Designing a minibinder against a RelE/ParE family toxin

The surface covered by the binder consisted of an exposed strand near the target's N-terminus and the helices beside it, with backbone groups available for pairing and hydrophobic side chains set among polar ones. The target was a type II toxin-antitoxin system RelE/ParE family toxin from Mobiluncus mulieris, or possibly one domain of it.

Target sequence: MSWEIIFSDEVAAWYQGLDLKTMNKADAVLSLLAEKGNQLRMPHSKALGSGLYELRFDANRVSHRITYVFEPVAKVITLTAFRKQRQNERQEIERARRVQERYLRAREEGKRDD

Starting minibinder, 85 residues: MGRIKFKSREQLEKFVEAALKHFSAYSKLSEDAKRKKLEEAMEYLKEEYEVEETDDDDLTIDFDPSSSGGKGFSLSKLFEKFWGR

Predicted structure:
């Protein structure tokens, strides 16, 4: 099955700031997501509930997270990107839920793209 | 097949430049030379991946999503070949 990944402006901007090693790892895990889609599991993907997912990878001793949702047919819509830290994870997941809610509301009102 | 959709040629160019700026040969160029090199890199990317422009101005890159030895999508590795050719 072929999956289509669509970058939010936030995730695209995050990518622009990556060092080379992190970029290489991000490319690899994005390729896995494009291959596996909704079949991608831990350690690379974790369900956060209510249709929100996080893509996971480590580079240079930093844990990276990209949040995303699925859309028909075989689409992955990325939402946020952050570096996981003990103090910020809860806040970043809450932020990703707000971005998801905004996305879902816009879709309901007019089927807007990100 | 895997696919990445970019909202515009500009978005794809930003991804490409983000990869290029890690190469000292690129980062040392004048702004005019960087622009020309970016155009060359965009053409090289189109030679290595299947790139389609849709009716909505979106661009898609189709790639073989290798899970083991082959390369799925990798701009850093693509441009290592670009400089080393």
């Amino acid at each position: 099955m072929s999956w289509e990944i669509i970058f939010s402006d936030e995730v695209a901007a995050w990518y622009q700031g990556l060092d080379l090693k992190t970029m290489n790892k991000a490319d690899a895990v994005l390729s896995l997501l494009a291959e596996k889609g909704n079949q991608l599991r831990m350690p690379h993907s974790k369900a956060l509930g209510s249709g929100l997912y996080e893509l996971r990878f480590d580079a240079n001793r930093v844990s990276h997270r990209i949040t995303y949702v699925f859309e028909p047919v075989a689409k992955v819509i990325t939402l946020t990107a952050f570096r996981k830290q003990r103090q910020n994870e809860r806040q970043e997941i809450e932020r990703a839920r707000r971005v998801q809610e905004r996305y879902l509301r816009a879709r309901e009102e007019g089927k807007r793209d990100d | 097949m895997g696919r990445i959709k970019f909202k515009s040629r500009e978005q794809l160019e930003k991804f490409v430049e983000a990869a290029l700026k890690h190469f000292s040969a690129y980062s040392k160029l004048s702004e005019d030379a960087k622009r020309k090199k970016l155009e060359e890199a965009m053409e090289y990317l189109k030679e290595e991946y299947e790139v389609e422009e849709t009716d909505d101005d979106d661009l898609t890159i189709d790639f073989d999503p290798s899970s083991s030895g082959g390369k799925g999508f990798s701009l850093s590795k693509l441009f290592e070949k670009f400089w080393g050719r």

All structures and outcomes were computed predictions, with nothing measured at the bench. Each mutant was made from the best design so far. Below, target residues are labelled as such, and all others belong to the binder.

The first mutant was F15Y+F63Q. F15, in the first helix, had rested against target F7, A12 and Y15, and F63, in the third strand, against target S31 and A34. In silico it underperformed the start by a wide margin. No reliable pose emerged. Both replacements added polarity where a nonpolar ring had met the target, a possible cause.

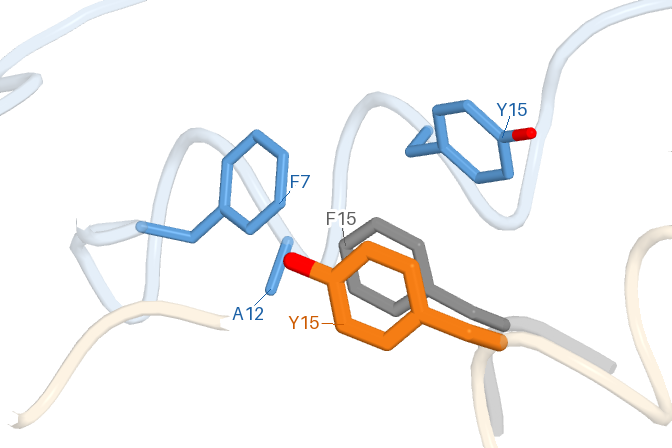
F15Y laid onto the earlier design's pose, with the old side chain gray, the new one orange, and target F7, A12 and Y15 blue. Dashes in these pictures mark polar contacts in a single prediction; a bond that most other predictions lack is treated as absent in the text.

In A19M+F63I+K71S+G84K, A19 of the first helix had only grazed target M23, F63 had covered target S31 and A34, and K71 and G84 had lacked lasting contacts. The mutant roughly matched the start and was not kept. M19 reached target L20 and M23 and the S71 backbone hydrogen-bonded to target S31, while I63 drew back from its patch. Gains and losses may have cancelled.

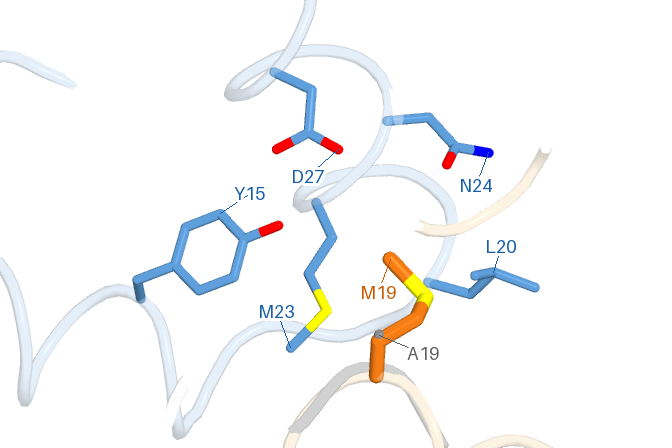
A19M beside target Y15, L20, M23, N24 and D27.

K7N+F63G+F73Y changed F63 again, along with loop residues K7, salt-bridged to target D9, and F73, which leaned on target D27 and bonded through its backbone to target S31. It greatly underperformed the start. Y73 preserved the old contacts, but N7 and G63 held none, suggesting that the cost lay in the lost salt bridge or the missing ring.

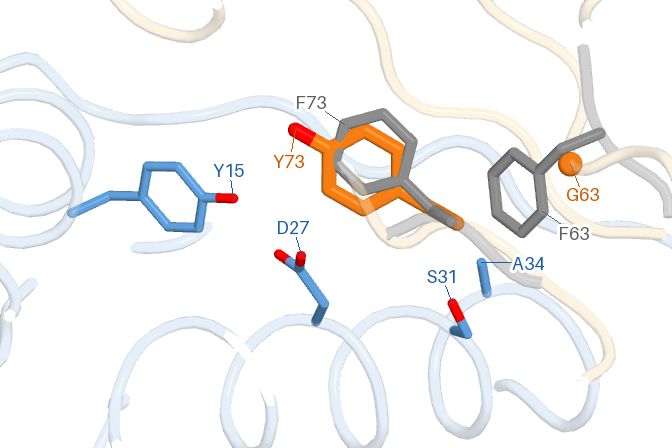
F73Y and F63G with target Y15, D27, S31 and A34.

Q11E+K14R+F15Y lay wholly in the first helix, where Q11 had brushed target F7 and A12, K14 had met target Q16, and F15 had covered target F7, A12 and Y15. The result was severe underperformance against the start. The tyrosine kept those partners and added target Q16, while E11 and R14 made only glancing contact. A poorly accommodated hydroxyl would fit both F15Y mutants, though neither isolated it.

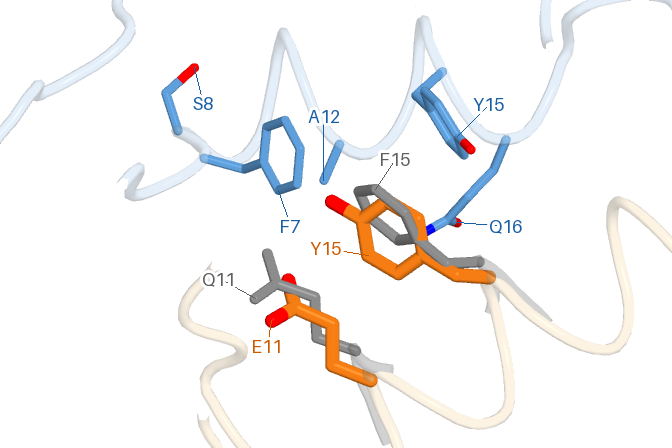
F15Y and Q11E near target F7, S8, A12, Y15 and Q16.

Next came T60K+L75M+K77Q. L75, in the fourth helix, had sat against target Y15, its backbone bonded to target D27; T60 and K77 had skimmed target E4 and N24, respectively. The mutant underperformed the start heavily. M75 retained the backbone bond but left target Y15, and M1 lost its bond to target S2. Flexible methionine may have fitted the aromatic ring less well than leucine.

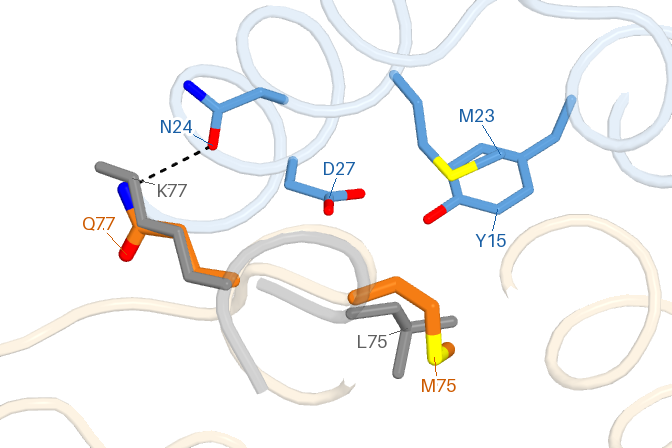
L75M and K77Q with target Y15, M23, N24 and D27.

A19R+D55P+F63I+L78F revisited A19, near target M23, and F63, on target S31 and A34; D55 and L78 had no stable target partners. In silico, the start far outperformed it. Yet R19 hydrogen-bonded to target Y15, M23 and N24 and formed a salt bridge with target D27, and I63 stayed on its patch. These contacts did not explain the result; burying a charge or disturbing the binder's fold may have been costly.

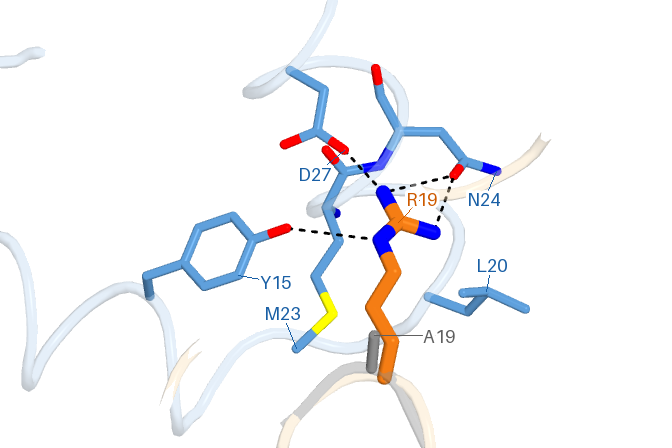
A19R among target Y15, L20, M23, N24 and D27.

In G2Y+K5E+K77A, K5 of the first strand had lain against target E4 and I6, salt-bridging the former and pairing backbones with target I5. G2 had lightly touched target S2, W3 and A34, and K77 target N24. This mutant underperformed the start drastically and could not be placed with confidence. Glutamate facing target E4 plausibly turned attraction into repulsion, although the bulky Y2 could also have interfered.

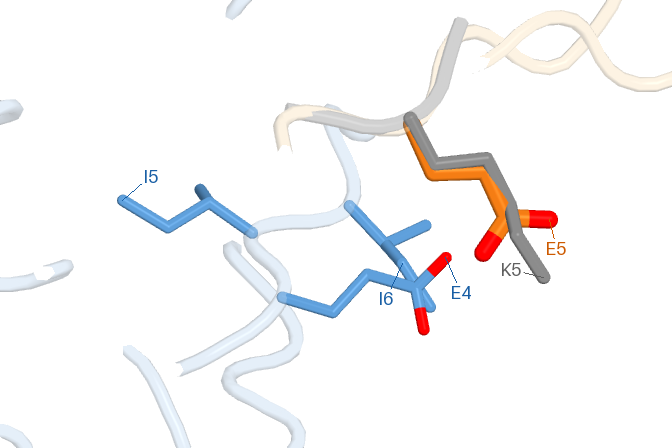
K5E beside target E4, I5 and I6.

R3I+F63Y+F73H+L75V spanned the interface. R3 had paired backbones with target W3 and I5 and lain along target E4; F63 had met target S31 and A34, F73 target D27 and S31, and L75 target Y15 and D27. The start outperformed it by a large margin. With the pose uncertain, no single replacement could be blamed.

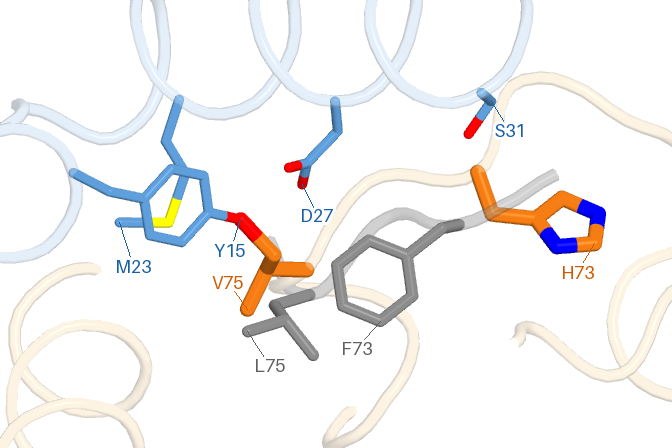
F73H and L75V with target Y15, M23, D27 and S31.

R3K+K5R+F15I exchanged the basic residues that ran along target W3 to I6 and replaced the ring on target F7, A12 and Y15. It outperformed the start in silico and became the best design so far. K3 kept its predecessor's contacts, while R5 kept the salt bridge to target E4 and extended backbone pairing to target F7. I15 settled against target Y15 and Q16, and Q11 hydrogen-bonded to target D9 as K7 lost its salt bridge there. Longer strand pairing may have helped, perhaps permitted by the smaller side chain at position 15.

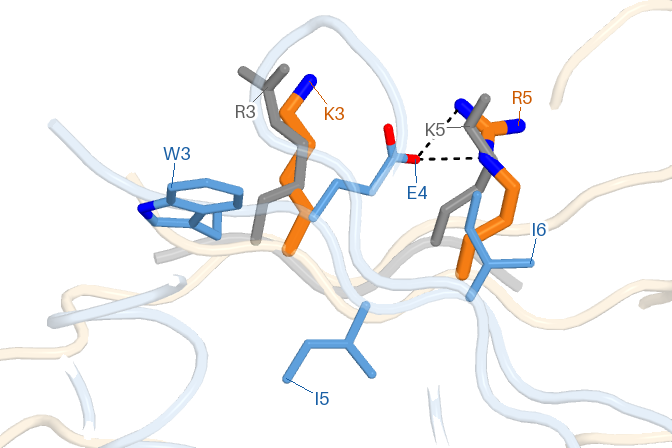
K5R and R3K along target W3, E4, I5 and I6.

S67D+L75D altered a loop serine at the fringe of target E35 and the leucine contacting target Y15 and D27. It sharply underperformed the new best design, yielding no trustworthy pose. Each aspartate would have sat near an acidic target residue, so repulsion and lost hydrophobic contact were likely reasons.

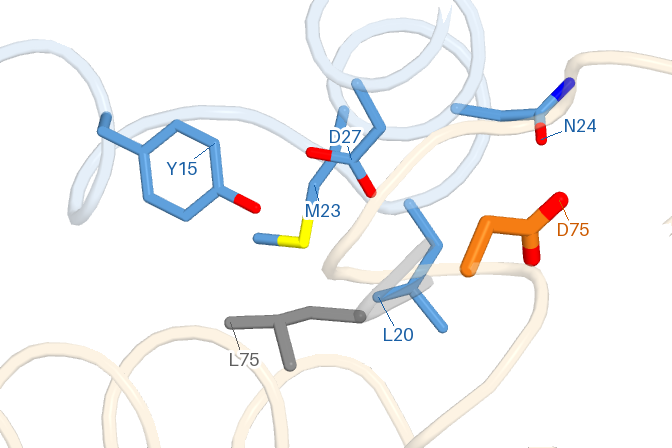
L75D laid onto the earlier design's pose, with target Y15, L20, M23, N24 and D27.

In I4L+S66K+S68N+S76Y, I4 of the first strand had touched target F7, and S76 of the fourth helix had contacted target M23 and hydrogen-bonded to target N24 and D27. S66 had grazed target E35, and S68 had no steady partner. The mutant outperformed the best design so far and took its place. L4 reached target I5 as well as F7, and Y76 traded the serine's contacts for target L20. Since K66 and N68 stayed clear of the target, better hydrophobic packing was a plausible explanation, though no replacement was tested alone.

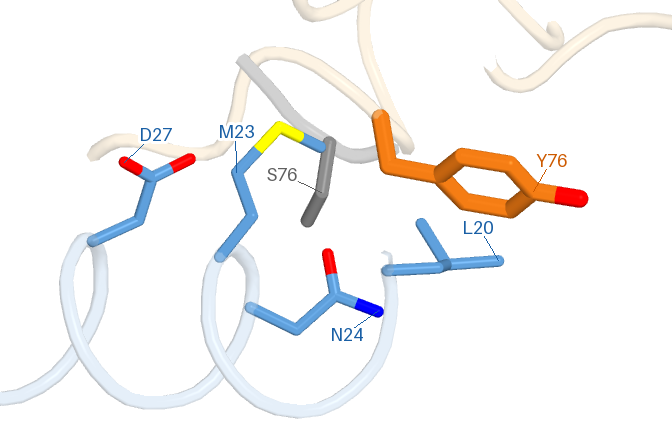
S76Y beside target L20, M23, N24 and D27.

K3V+K14F+A18R changed K3, which ran along target W3, E4 and I5, and two first-helix residues resting on target Q16. It underperformed the best design so far by a long way. No dependable pose was found; larger side chains may have crowded target Q16, or the positive charge near target E4 may have been missed.

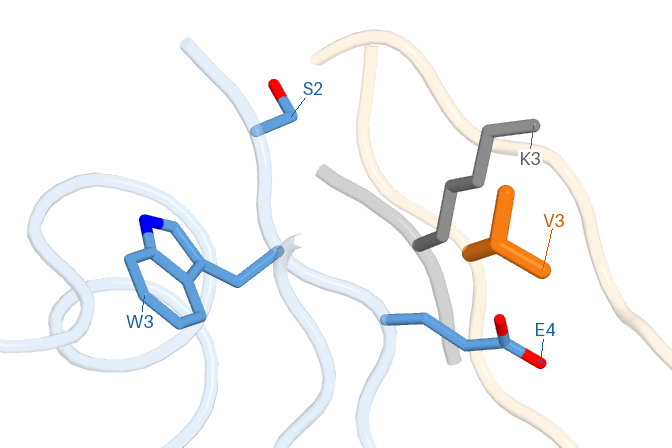
K3V next to target S2, W3 and E4.

L4R+F63M+F73A+Y76H replaced L4 on target I5 and F7, F63 on target S31 and A34, F73 on target D27 and S31, and Y76 on target L20. The best design so far greatly outperformed it. R4 found a salt bridge with target D27 but left target I5, M63 and A73 largely disengaged, and K3 lost its pairing with target W3. The new ion pair apparently could not repay the lost packing.

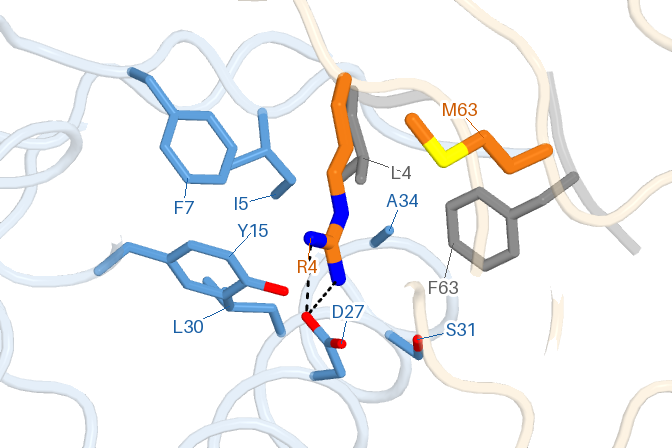
L4R and F63M with target I5, F7, D27, L30, S31 and A34.

Both replacements in L75F+G84N fell in the fourth helix, where L75 had contacted target Y15 and D27 and G84 had made no lasting contact. This mutant outperformed the best design so far in silico and was carried forward. F75 kept the leucine's partners, N84 remained off the interface, and Q11 gained a hydrogen bond to the target F7 backbone, although F73 left target D27. Aromatic packing against target Y15 was a likely benefit, but a contribution from N84 could not be excluded.

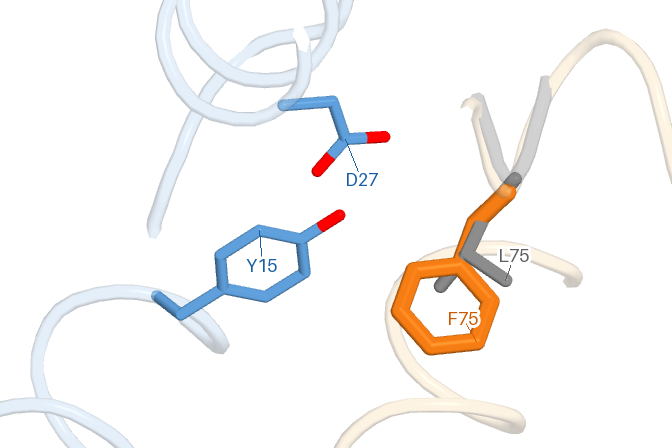
L75F with target Y15 and D27.

In Q11A+D55E, Q11 had been hydrogen-bonded to target F7 and D9 while touching target A12, and D55 had sat in a loop without target partners. The mutant strongly underperformed the best design so far. A11 merely brushed target A12, E55 found no partner, and backbone bonds to target S2 and W3 disappeared. The glutamine's hydrogen bonds had probably helped hold the binder against the target strand.

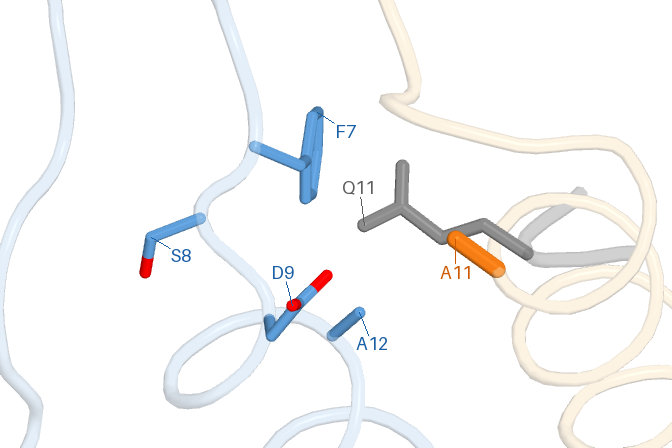
Q11A near target F7, S8, D9 and A12.

M1Q+L4F+H22V+F73Y included H22, a first-helix residue that had bonded to the target L18 backbone and nestled against target D19, L20 and M23. L4 had met target I5 and F7, and M1 and F73 had made backbone bonds to target S2 and S31, respectively. Against the best design so far, it underperformed badly. Q1 and Y73 kept their bonds and F4 added target L30, but V22 lost target L18 and D19. Valine's side chain cannot hydrogen-bond, a plausible cause, as was crowding by F4.

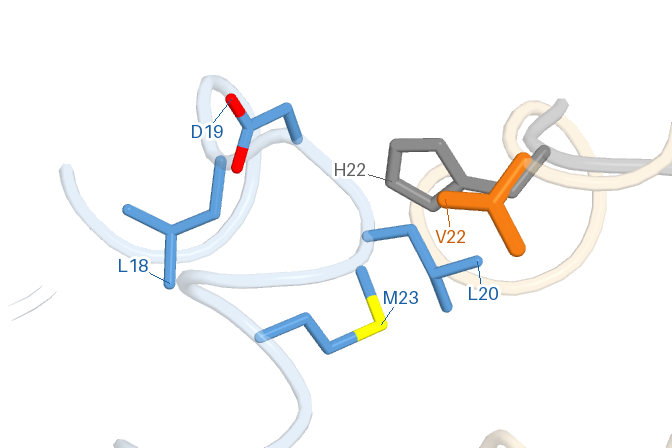
H22V beside target L18, D19, L20 and M23.

T60V+F63M+S74R changed F63, on target S31 and A34, and two peripheral residues, T60 near target E4 and S74 near target N24 and D27. It underperformed the best design so far in silico. R74 lay against target D27, but M63 held only target S31, P65 left target E35, and F73 lost its bond to target S31. Removing the ring may have loosened the adjoining loop.

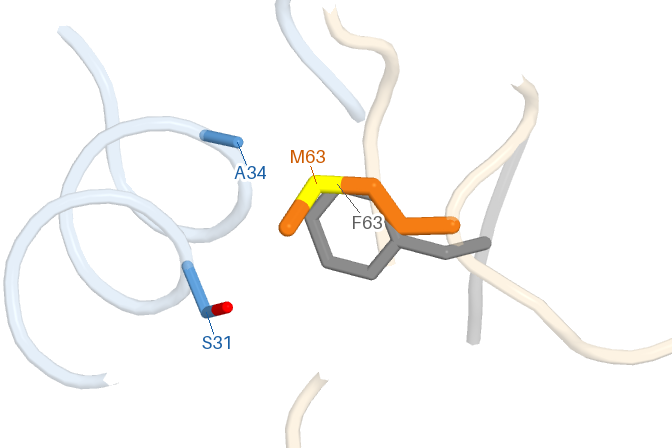
F63M with target S31 and A34.

The overall best design combined R3K+K5R+F15I, I4L+S66K+S68N+S76Y and L75F+G84N. It far outperformed the start in silico, with a confidently predicted interface.

Final sequence: MGKLRFKSREQLEKIVEAALKHFSAYSKLSEDAKRKKLEEAMEYLKEEYEVEETDDDDLTIDFDPKSNGGKGFSFYKLFEKFWNR

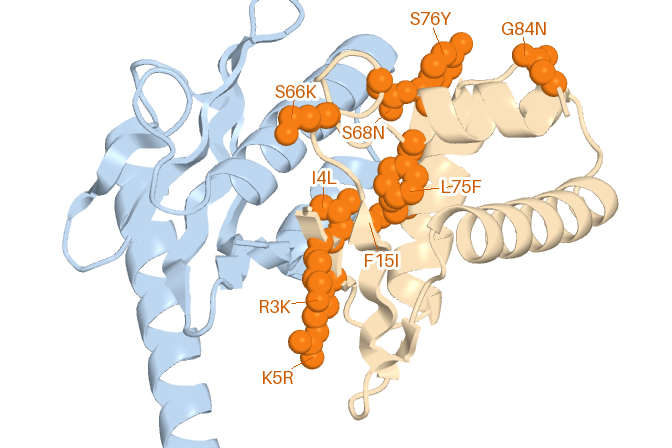
The whole final complex, with the target pale blue, the binder pale orange, and side chains that differ from the start as orange spheres.

The predictions favored a binder strand paired with target W3, I5 and F7, carrying basic side chains at positions 3 and 5 beside target E4 and leucine at position 4 against target I5 and F7. In the first helix they favored hydrogen-bonding side chains, Q11 for target F7 and D9 and H22 for target L18, with nonpolar I15 on target A12 and Y15. Aromatic residues completed the preferred interface: F63 on target S31 and A34, where isoleucine was tolerated once, F75 on target Y15, and Y76 on target L20 and M23.

They disfavored acidic residues facing target E4, D27 or E35, tyrosine at position 15, arginine at positions 4 and 19, small or polar residues at position 63, and removal of the hydrogen bonds at positions 11 and 22. Because replacements always came in groups, these preferences remained inferences, and extra contacts alone did not guarantee stronger predicted binding.